User: An arginine on a helix of my target, a DUF403 domain-containing protein from Bradyrhizobium, meets both a loop and a helix of an 86-residue minibinder.

Target: MHRYVARANVDHYLEILKDTNLTTQRRSTTIALLIAELDKLGEDGEHLEFAETKVAGSRQLVAQAASRRDSLALGTSEREDAERRLIHLENVHTVLDDFCHRLRHRIGSRPA

Starting binder: SSEEVSKQIRDLVKESFEKAKAAKSDEELEAVANLAIYGGLDLAPSANPKASKVLDDLLPQLAKVKQGKADLVDVLKKQVKKAEKL

In silico complex, binder last:
């Protein structure tokens, strides 16, 4: 029961974290909530494929944000906004990637 | 408006507190925490500094509850007292 609630919460927080209008406080809190739900998922190795799917999705968002940033002229507010969004999405990707790394290590380290 | 957000914060915190007190299991407490978090994240930042402070205090405390670092009933009890001053 709780493992499916945690998956739904992860999806919800990742969707919120796509929003360009989050305040710094809301972003930080949502990342903390995401980490808490990932920790619940990490209790069971069953969720590695789910987590890897989210890492792949976040990698695509980073690539798209980087392309968007690169398409904009230096010194414009639009490019500065794109840079901030890219940095934010890179942070989210790092959270997910670190989780997957820890989960793979835990699975490989479990007693038989 | 600012007054509407203040009312929404008061309602959210009070309703969540009553539900948390009535919860009979850890699963019910978790459901209350999730609903409070979703409700709080849906609220816009308020121009009213007191309302913004209540929300800015509430959401990180609910994240601590989810991390196992705080008690939901205690967090909400404190936040109800703050929200009543709005």
């Amino acid at each position: 029961m709780h493992r499916y609630v945690a998956r739904a919460n992860v999806d919800h927080y990742l969707e919120i974290l796509k929003d360009t209008n989050l305040t710094t406080q809301r972003r930080s809190t949502t990342i903390a909530l995401l980490i808490a739900e990932l920790d619940k998922l990490g209790e069971d190795g069953e969720h590695l494929e789910f987590a890897e799917t989210k890492v792949a999705g976040s990698r695509q968002l980073v690539a798209q944000a980087a392309s968007r940033r690169d398409s904009l002229a230096l010194g414009t507010s639009e490019r500065e906004d794109a840079e901030r969004r890219l940095i934010h999405l890179e942070n989210v990707h790092t959270v997910l990637d670190d989780f997957c790394h820890r989960l793979r290590h835990r699975i490989g380290s479990r007693p038989a | 408006s600012s007054e509407e957000v203040s009312k929404q914060i008061r309602d959210l915190v009070k309703e969540s507190f009553e539900k948390a007190k009535a919860a009979k299991s850890d699963e019910e407490l978790e459901a209350v925490a999730n609903l409070a978090i979703y409700g709080g994240l849906d609220l816009a930042p308020s121009a009213n500094p007191k309302a913004s402070k209540v929300l800015d205090d509430l959401l990180p405390q609910l994240a601590k509850v989810k991390q196992g670092k705080a008690d939901l009933v205690d967090v909400l009890k404190k936040q109800v007292k703050k929200a009543e001053k709005l």

What surrounds that arginine?

Advisor: Target R26 belongs to a helical surface that includes Y13, I16, L33 and the charged E37 and K40. Binder helices 2 and 3 lie against it. All structures and binding outcomes here come from computation, with nothing measured. Each trial is compared with the parent, the best design so far.

User: On binder helix 3, D56 rests against target Q25, and Q67 grazes A32 and A36. What do D56S and Q67K do?

Advisor: Predicted binding is far weaker. The model cannot place the binder reliably, and neither mutation can be blamed individually.

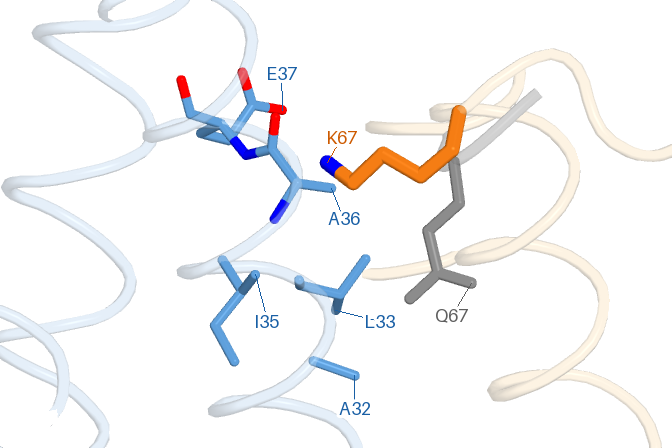
Q67K overlaid on the parent's pose near target A32 and A36, with the old side chain gray, the new one orange and target residues blue. These views use one predicted model apiece and draw its polar contacts as dashes; the text counts only contacts that most of the models share.

User: Binder L55, also on helix 3, only brushes target R26. What about L55E?

Advisor: It brings a large predicted loss. No dependable complex emerges, so placing an acid near an arginine does not guarantee a useful pairing.

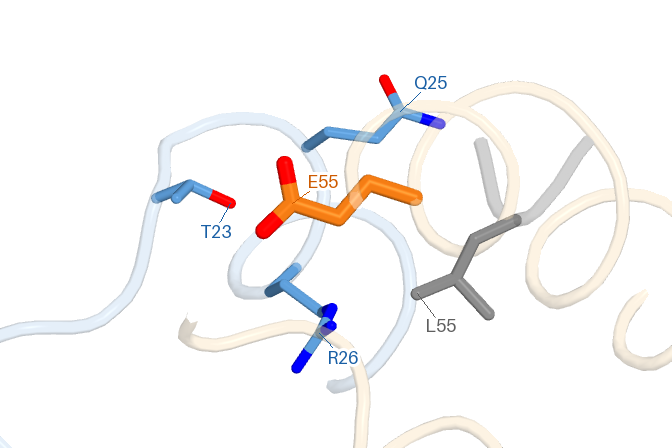
L55E overlaid on the parent's pose, near target T23, Q25 and R26.

User: And the neutral L55Q at that same leucine?

Advisor: Predicted affinity is lower, though the drop is smaller. Glutamine still brushes R26, so the contacts don't explain it. Both polar replacements may sacrifice hydrophobic packing within the binder.

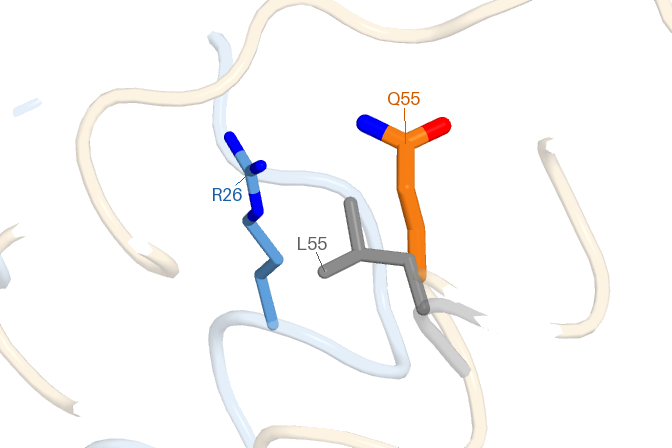
L55Q beside target R26.

User: Binder I37 on helix 2 lies against target Y13 and L33, and A63 on helix 3 also meets L33. What follows from I37N with A63F?

Advisor: Computed binding goes down sharply, leaving no trustworthy pose. Asparagine puts polarity on a hydrophobic patch and phenylalanine adds bulk; either could be responsible.

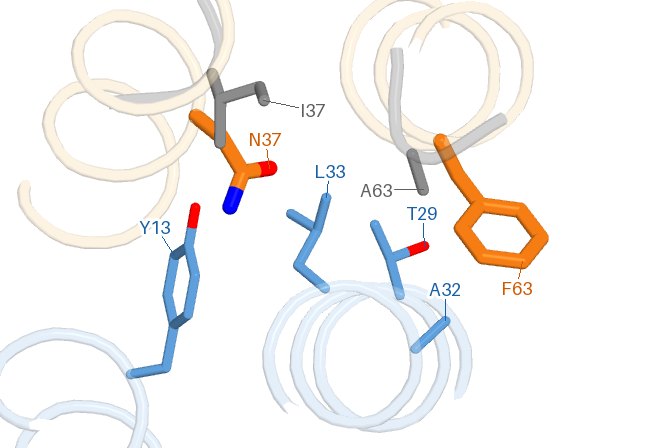
I37N and A63F with target Y13, T29, A32 and L33.

User: Binder E30 on helix 2 forms a salt bridge with target K40 but sits near the like-charged E37. How does E30Q fare?

Advisor: It is much less likely to bind, by the model, and its placement is uncertain. Glutamine keeps the size without the charge, suggesting that attraction to K40 outweighs repulsion from E37.

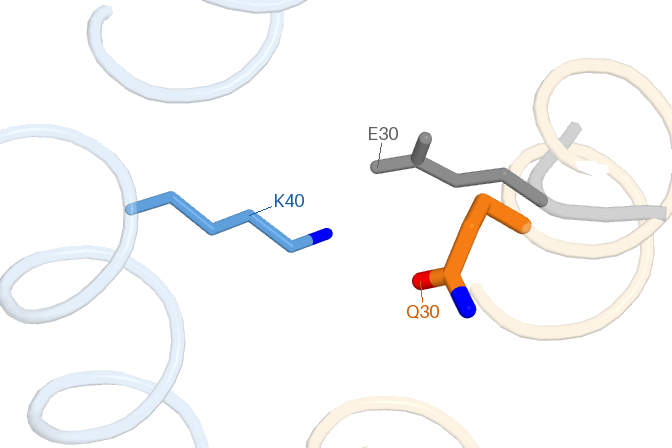
E30Q overlaid on the parent's pose, beside target K40.

User: Suppose E30K reverses that charge, alongside Y38F. Binder Y38 on helix 2 hydrogen-bonds to target N9 and leans on H12 and Y13.

Advisor: Predicted affinity is far lower, with no reliable arrangement. Lysine could repel K40, and phenylalanine lacks a hydroxyl to offer N9, but this trial cannot separate those effects.

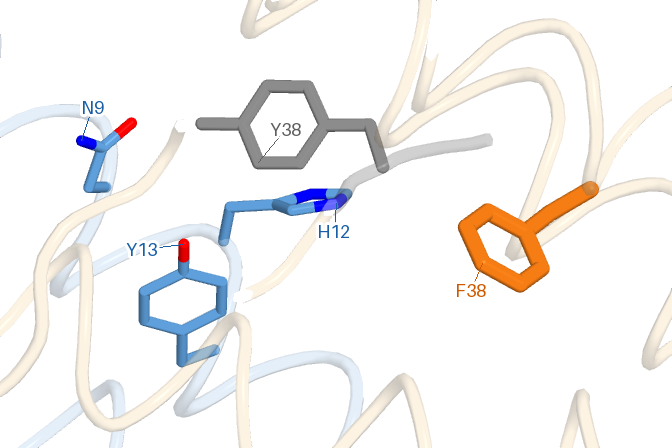
Y38F overlaid on the parent's pose, with target N9, H12 and Y13.

User: Binder loop residue P45 skims target T23 and R26, while Q67 skims A32 and A36. What of P45Y with Q67L?

Advisor: The pair gives a large predicted loss and no settled pose. Proline may shape the loop, or the glutamine may matter; such light contacts leave the cause open.

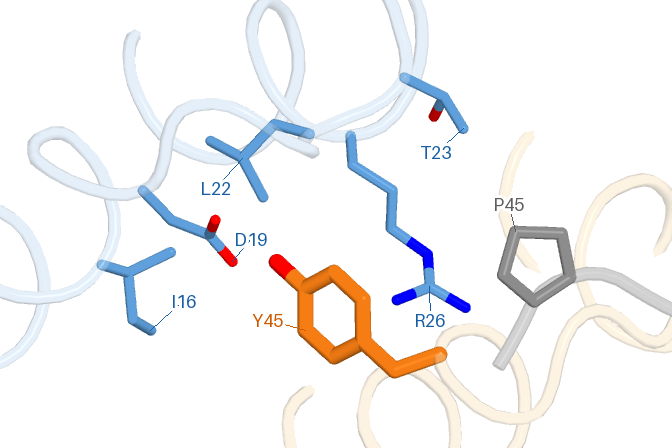
P45Y overlaid on the parent's pose, near target T23 and R26.

User: Binder K66 on helix 3 touches target L33 and pairs with E37, close to K40. What if K66T accompanies I37V, at the Y13 and L33 contact?

Advisor: Predicted binding is much weaker, and the model finds no convincing fit. Both side chains shorten, which plausibly costs packing around L33, and threonine cannot form the salt bridge. Their separate shares are unknown.

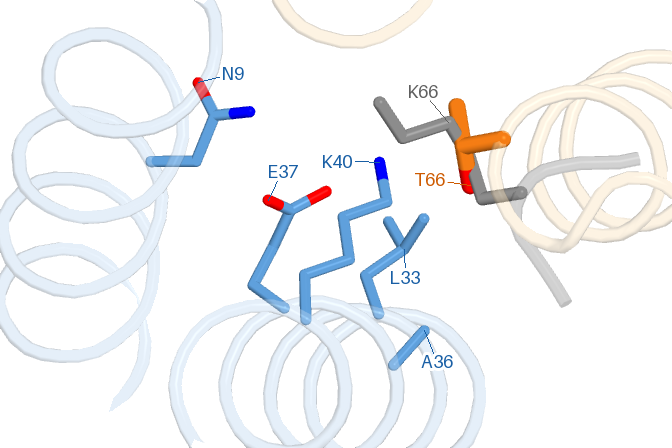
K66T with target L33, E37 and K40.

User: What does E30K do alone, replacing the partner of target K40?

Advisor: Computed binding again goes far down, without a dependable pose. The charge reversal is enough by itself, probably because it removes the salt bridge and brings two lysines together. The effect of Y38F remains unknown.

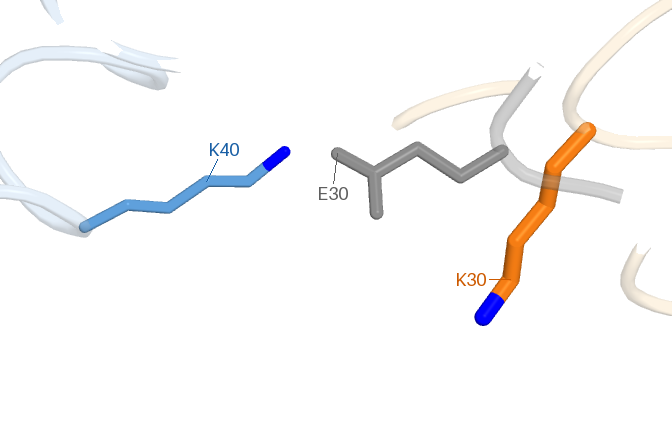
E30K beside target K40.

User: Binder A31 on helix 2 has no lasting target contact, and P60 on helix 3 grazes target Q25 and T29. How about A31E with P60A?

Advisor: This is a predicted gain, and both mutations enter the parent. E31 makes no steady contact and A60 only grazes T29, so the interface offers little explanation. Removing a proline may steady helix 3, although neither mutation is tested alone.

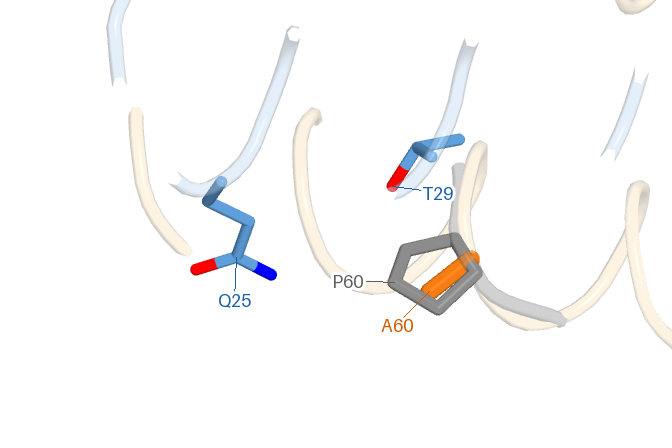
P60A near target Q25 and T29.

User: Binder A63 sits against target L33. What happens with A63Y?

Advisor: By the model, the design is far less likely to bind, and it has no reliable placement. The likely reason is that alanine fits a space too tight for a ring, which also agrees with the trial containing A63F.

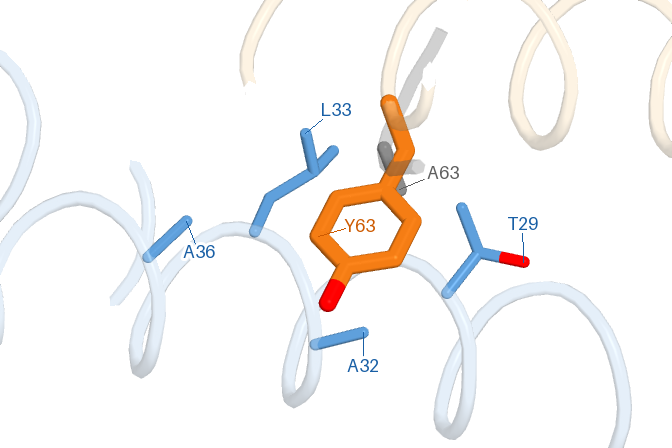
A63Y among target T29, A32, L33 and A36.

User: Binder V54 on helix 3 makes no steady contact with the target. Does V54F matter?

Advisor: Predicted affinity is lower. Phenylalanine makes no steady contact either, so any cause is probably indirect, perhaps crowding within the binder.

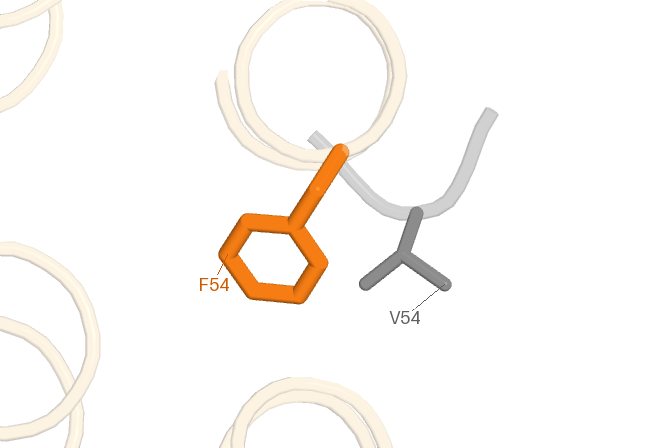
V54F, with no target residue close enough to draw.

User: Binder L59 on helix 3 lies along target R26. What does L59Y give?

Advisor: A large predicted loss, with the binder's position unresolved. Leucine may fit against the arginine's hydrocarbon stretch in a way that the longer, rigid tyrosine cannot.

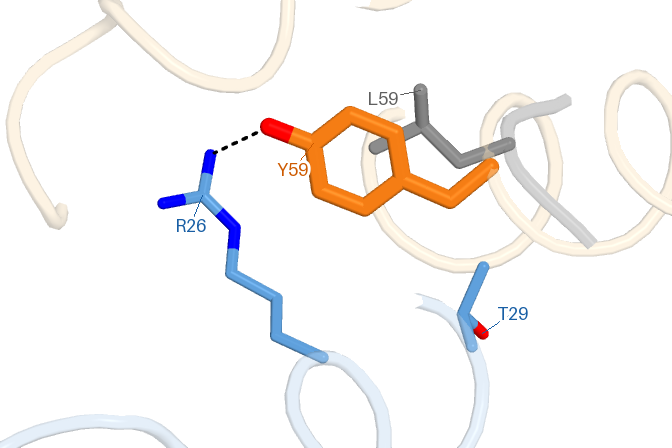
L59Y with target R26 and T29.

User: Binder L41 on helix 2 nestles against target Y13 and I16. And L41F?

Advisor: Predicted binding is stronger, so F41 joins the parent. The ring contacts target I16, R26 and L33. Binder K66 also picks up packing against L33, while Y38 loses its packing on Y13. The broader hydrophobic side chain seems to span this patch better.

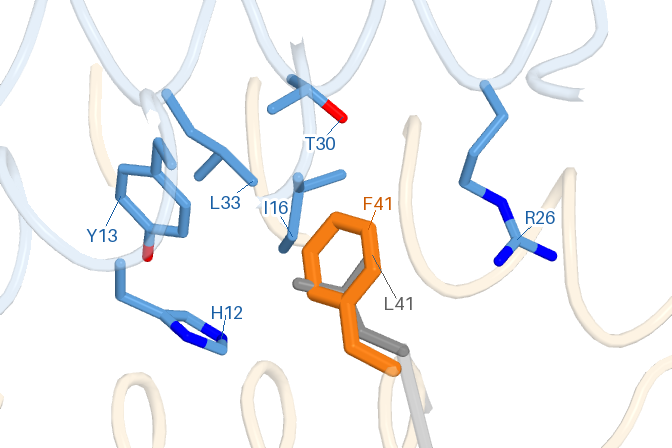
L41F among target Y13, I16, R26 and L33.

User: Binder E30 still pairs with target K40. What about E30D?

Advisor: Computed binding is about unchanged, and the parent keeps E30. Aspartate preserves the salt bridge. Together with E30Q and E30K, this suggests that negative charge matters more here than length.

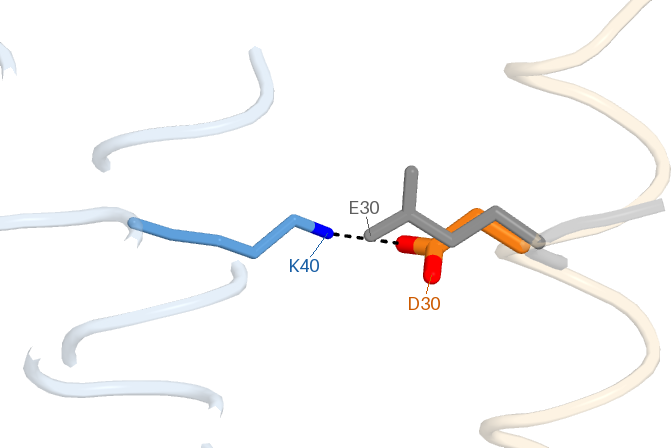
E30D beside target K40.

User: Binder L35 on helix 2 has no persistent target contact. How does L35E do?

Advisor: Predicted affinity stays roughly level, and the mutation is not kept. E35 has no persistent contact either. Elsewhere, binder F41 adds packing on target H12 and T30, and binder S52 gains a backbone hydrogen bond to R26, while L59 loses its packing there. These shifts may cancel.

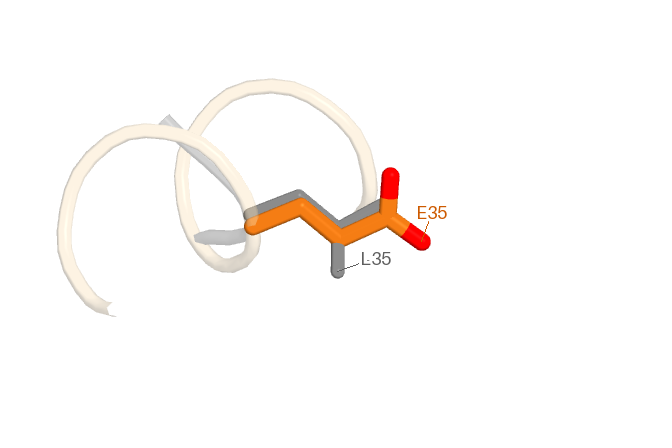
L35E, with no target residue near enough to show.

User: What about L59E with A63W, where the binder meets target R26 and L33 respectively?

Advisor: Predicted binding is far weaker, and no credible pose remains. Tryptophan probably crowds the space around alanine, and glutamate may forfeit leucine's packing, but the pairing hides their individual effects.

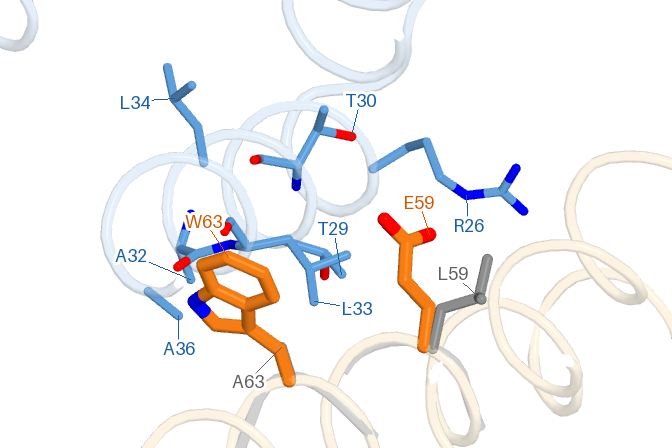
L59E and A63W overlaid on the parent's pose, near target R26, T29 and L33.

User: Binder L59 rests on target R26, and A60 lightly touches Q25 and T29. What do L59V and A60E do together?

Advisor: Computed binding goes down steeply, so the parent stands. V59 now packs against T29, and E60 hydrogen-bonds to Q25. Binder E27 and Y38 also gain packing on target H2 and Y13, respectively. Losing leucine's contact with R26 may outweigh these additions, though neither mutation is isolated.

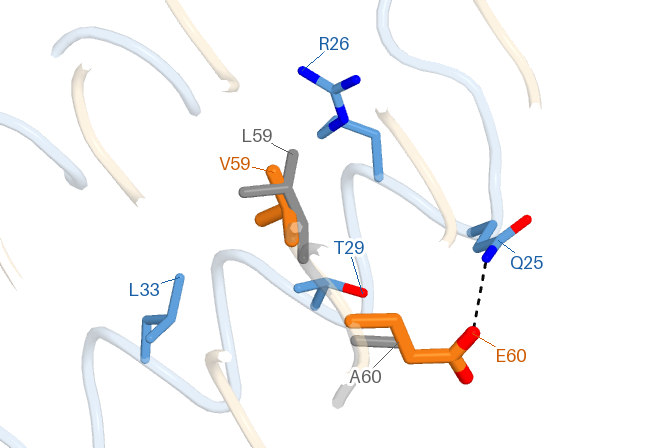
L59V and A60E with target Q25, R26, T29 and L33.

User: Which design comes out best overall?

Advisor: The one carrying A31E, P60A and L41F. Its predicted binding is far stronger than the starting binder's, and its interface is modelled with confidence.

Best design: SSEEVSKQIRDLVKESFEKAKAAKSDEELEEVANLAIYGGFDLAPSANPKASKVLDDLLAQLAKVKQGKADLVDVLKKQVKKAEKL

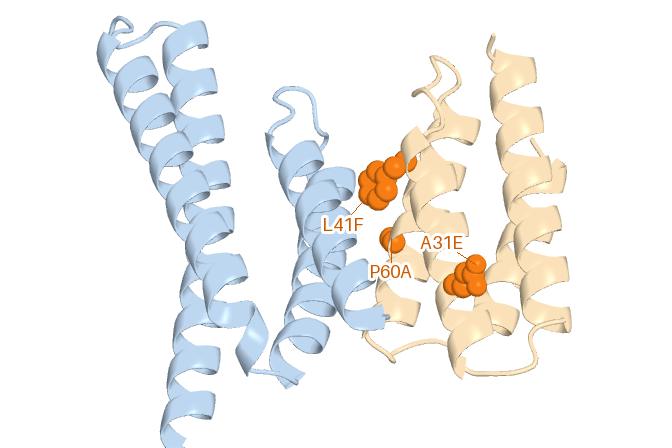
The whole final complex, with the target pale blue, the binder pale orange and the side chains changed by A31E, P60A and L41F as orange spheres.

User: What does this target want from a binder?

Advisor: The predictions favor a hydrophobic center flanked by complementary charges. On binder helix 2, phenylalanine is preferred to leucine at 41, where it reaches target I16, R26 and L33, and position 30 needs an acid of either length for target K40. Binder I37 covers target Y13 and L33, while Y38 meets N9 and H12.

On helix 3, the predictions favor leucine at 59 against target R26 and a small alanine at 63 against L33. Binder D56 and K66 form salt bridges with target R26 and E37, respectively. Like I37 and Y38, they look worth keeping, though they are only ever changed in pairs of mutations. Alanine at 60 is favored jointly with glutamate at 31.

The changes to avoid, by the model, are removing the negative charge at 30, putting rings at 54, 59 or 63, and making 55 polar.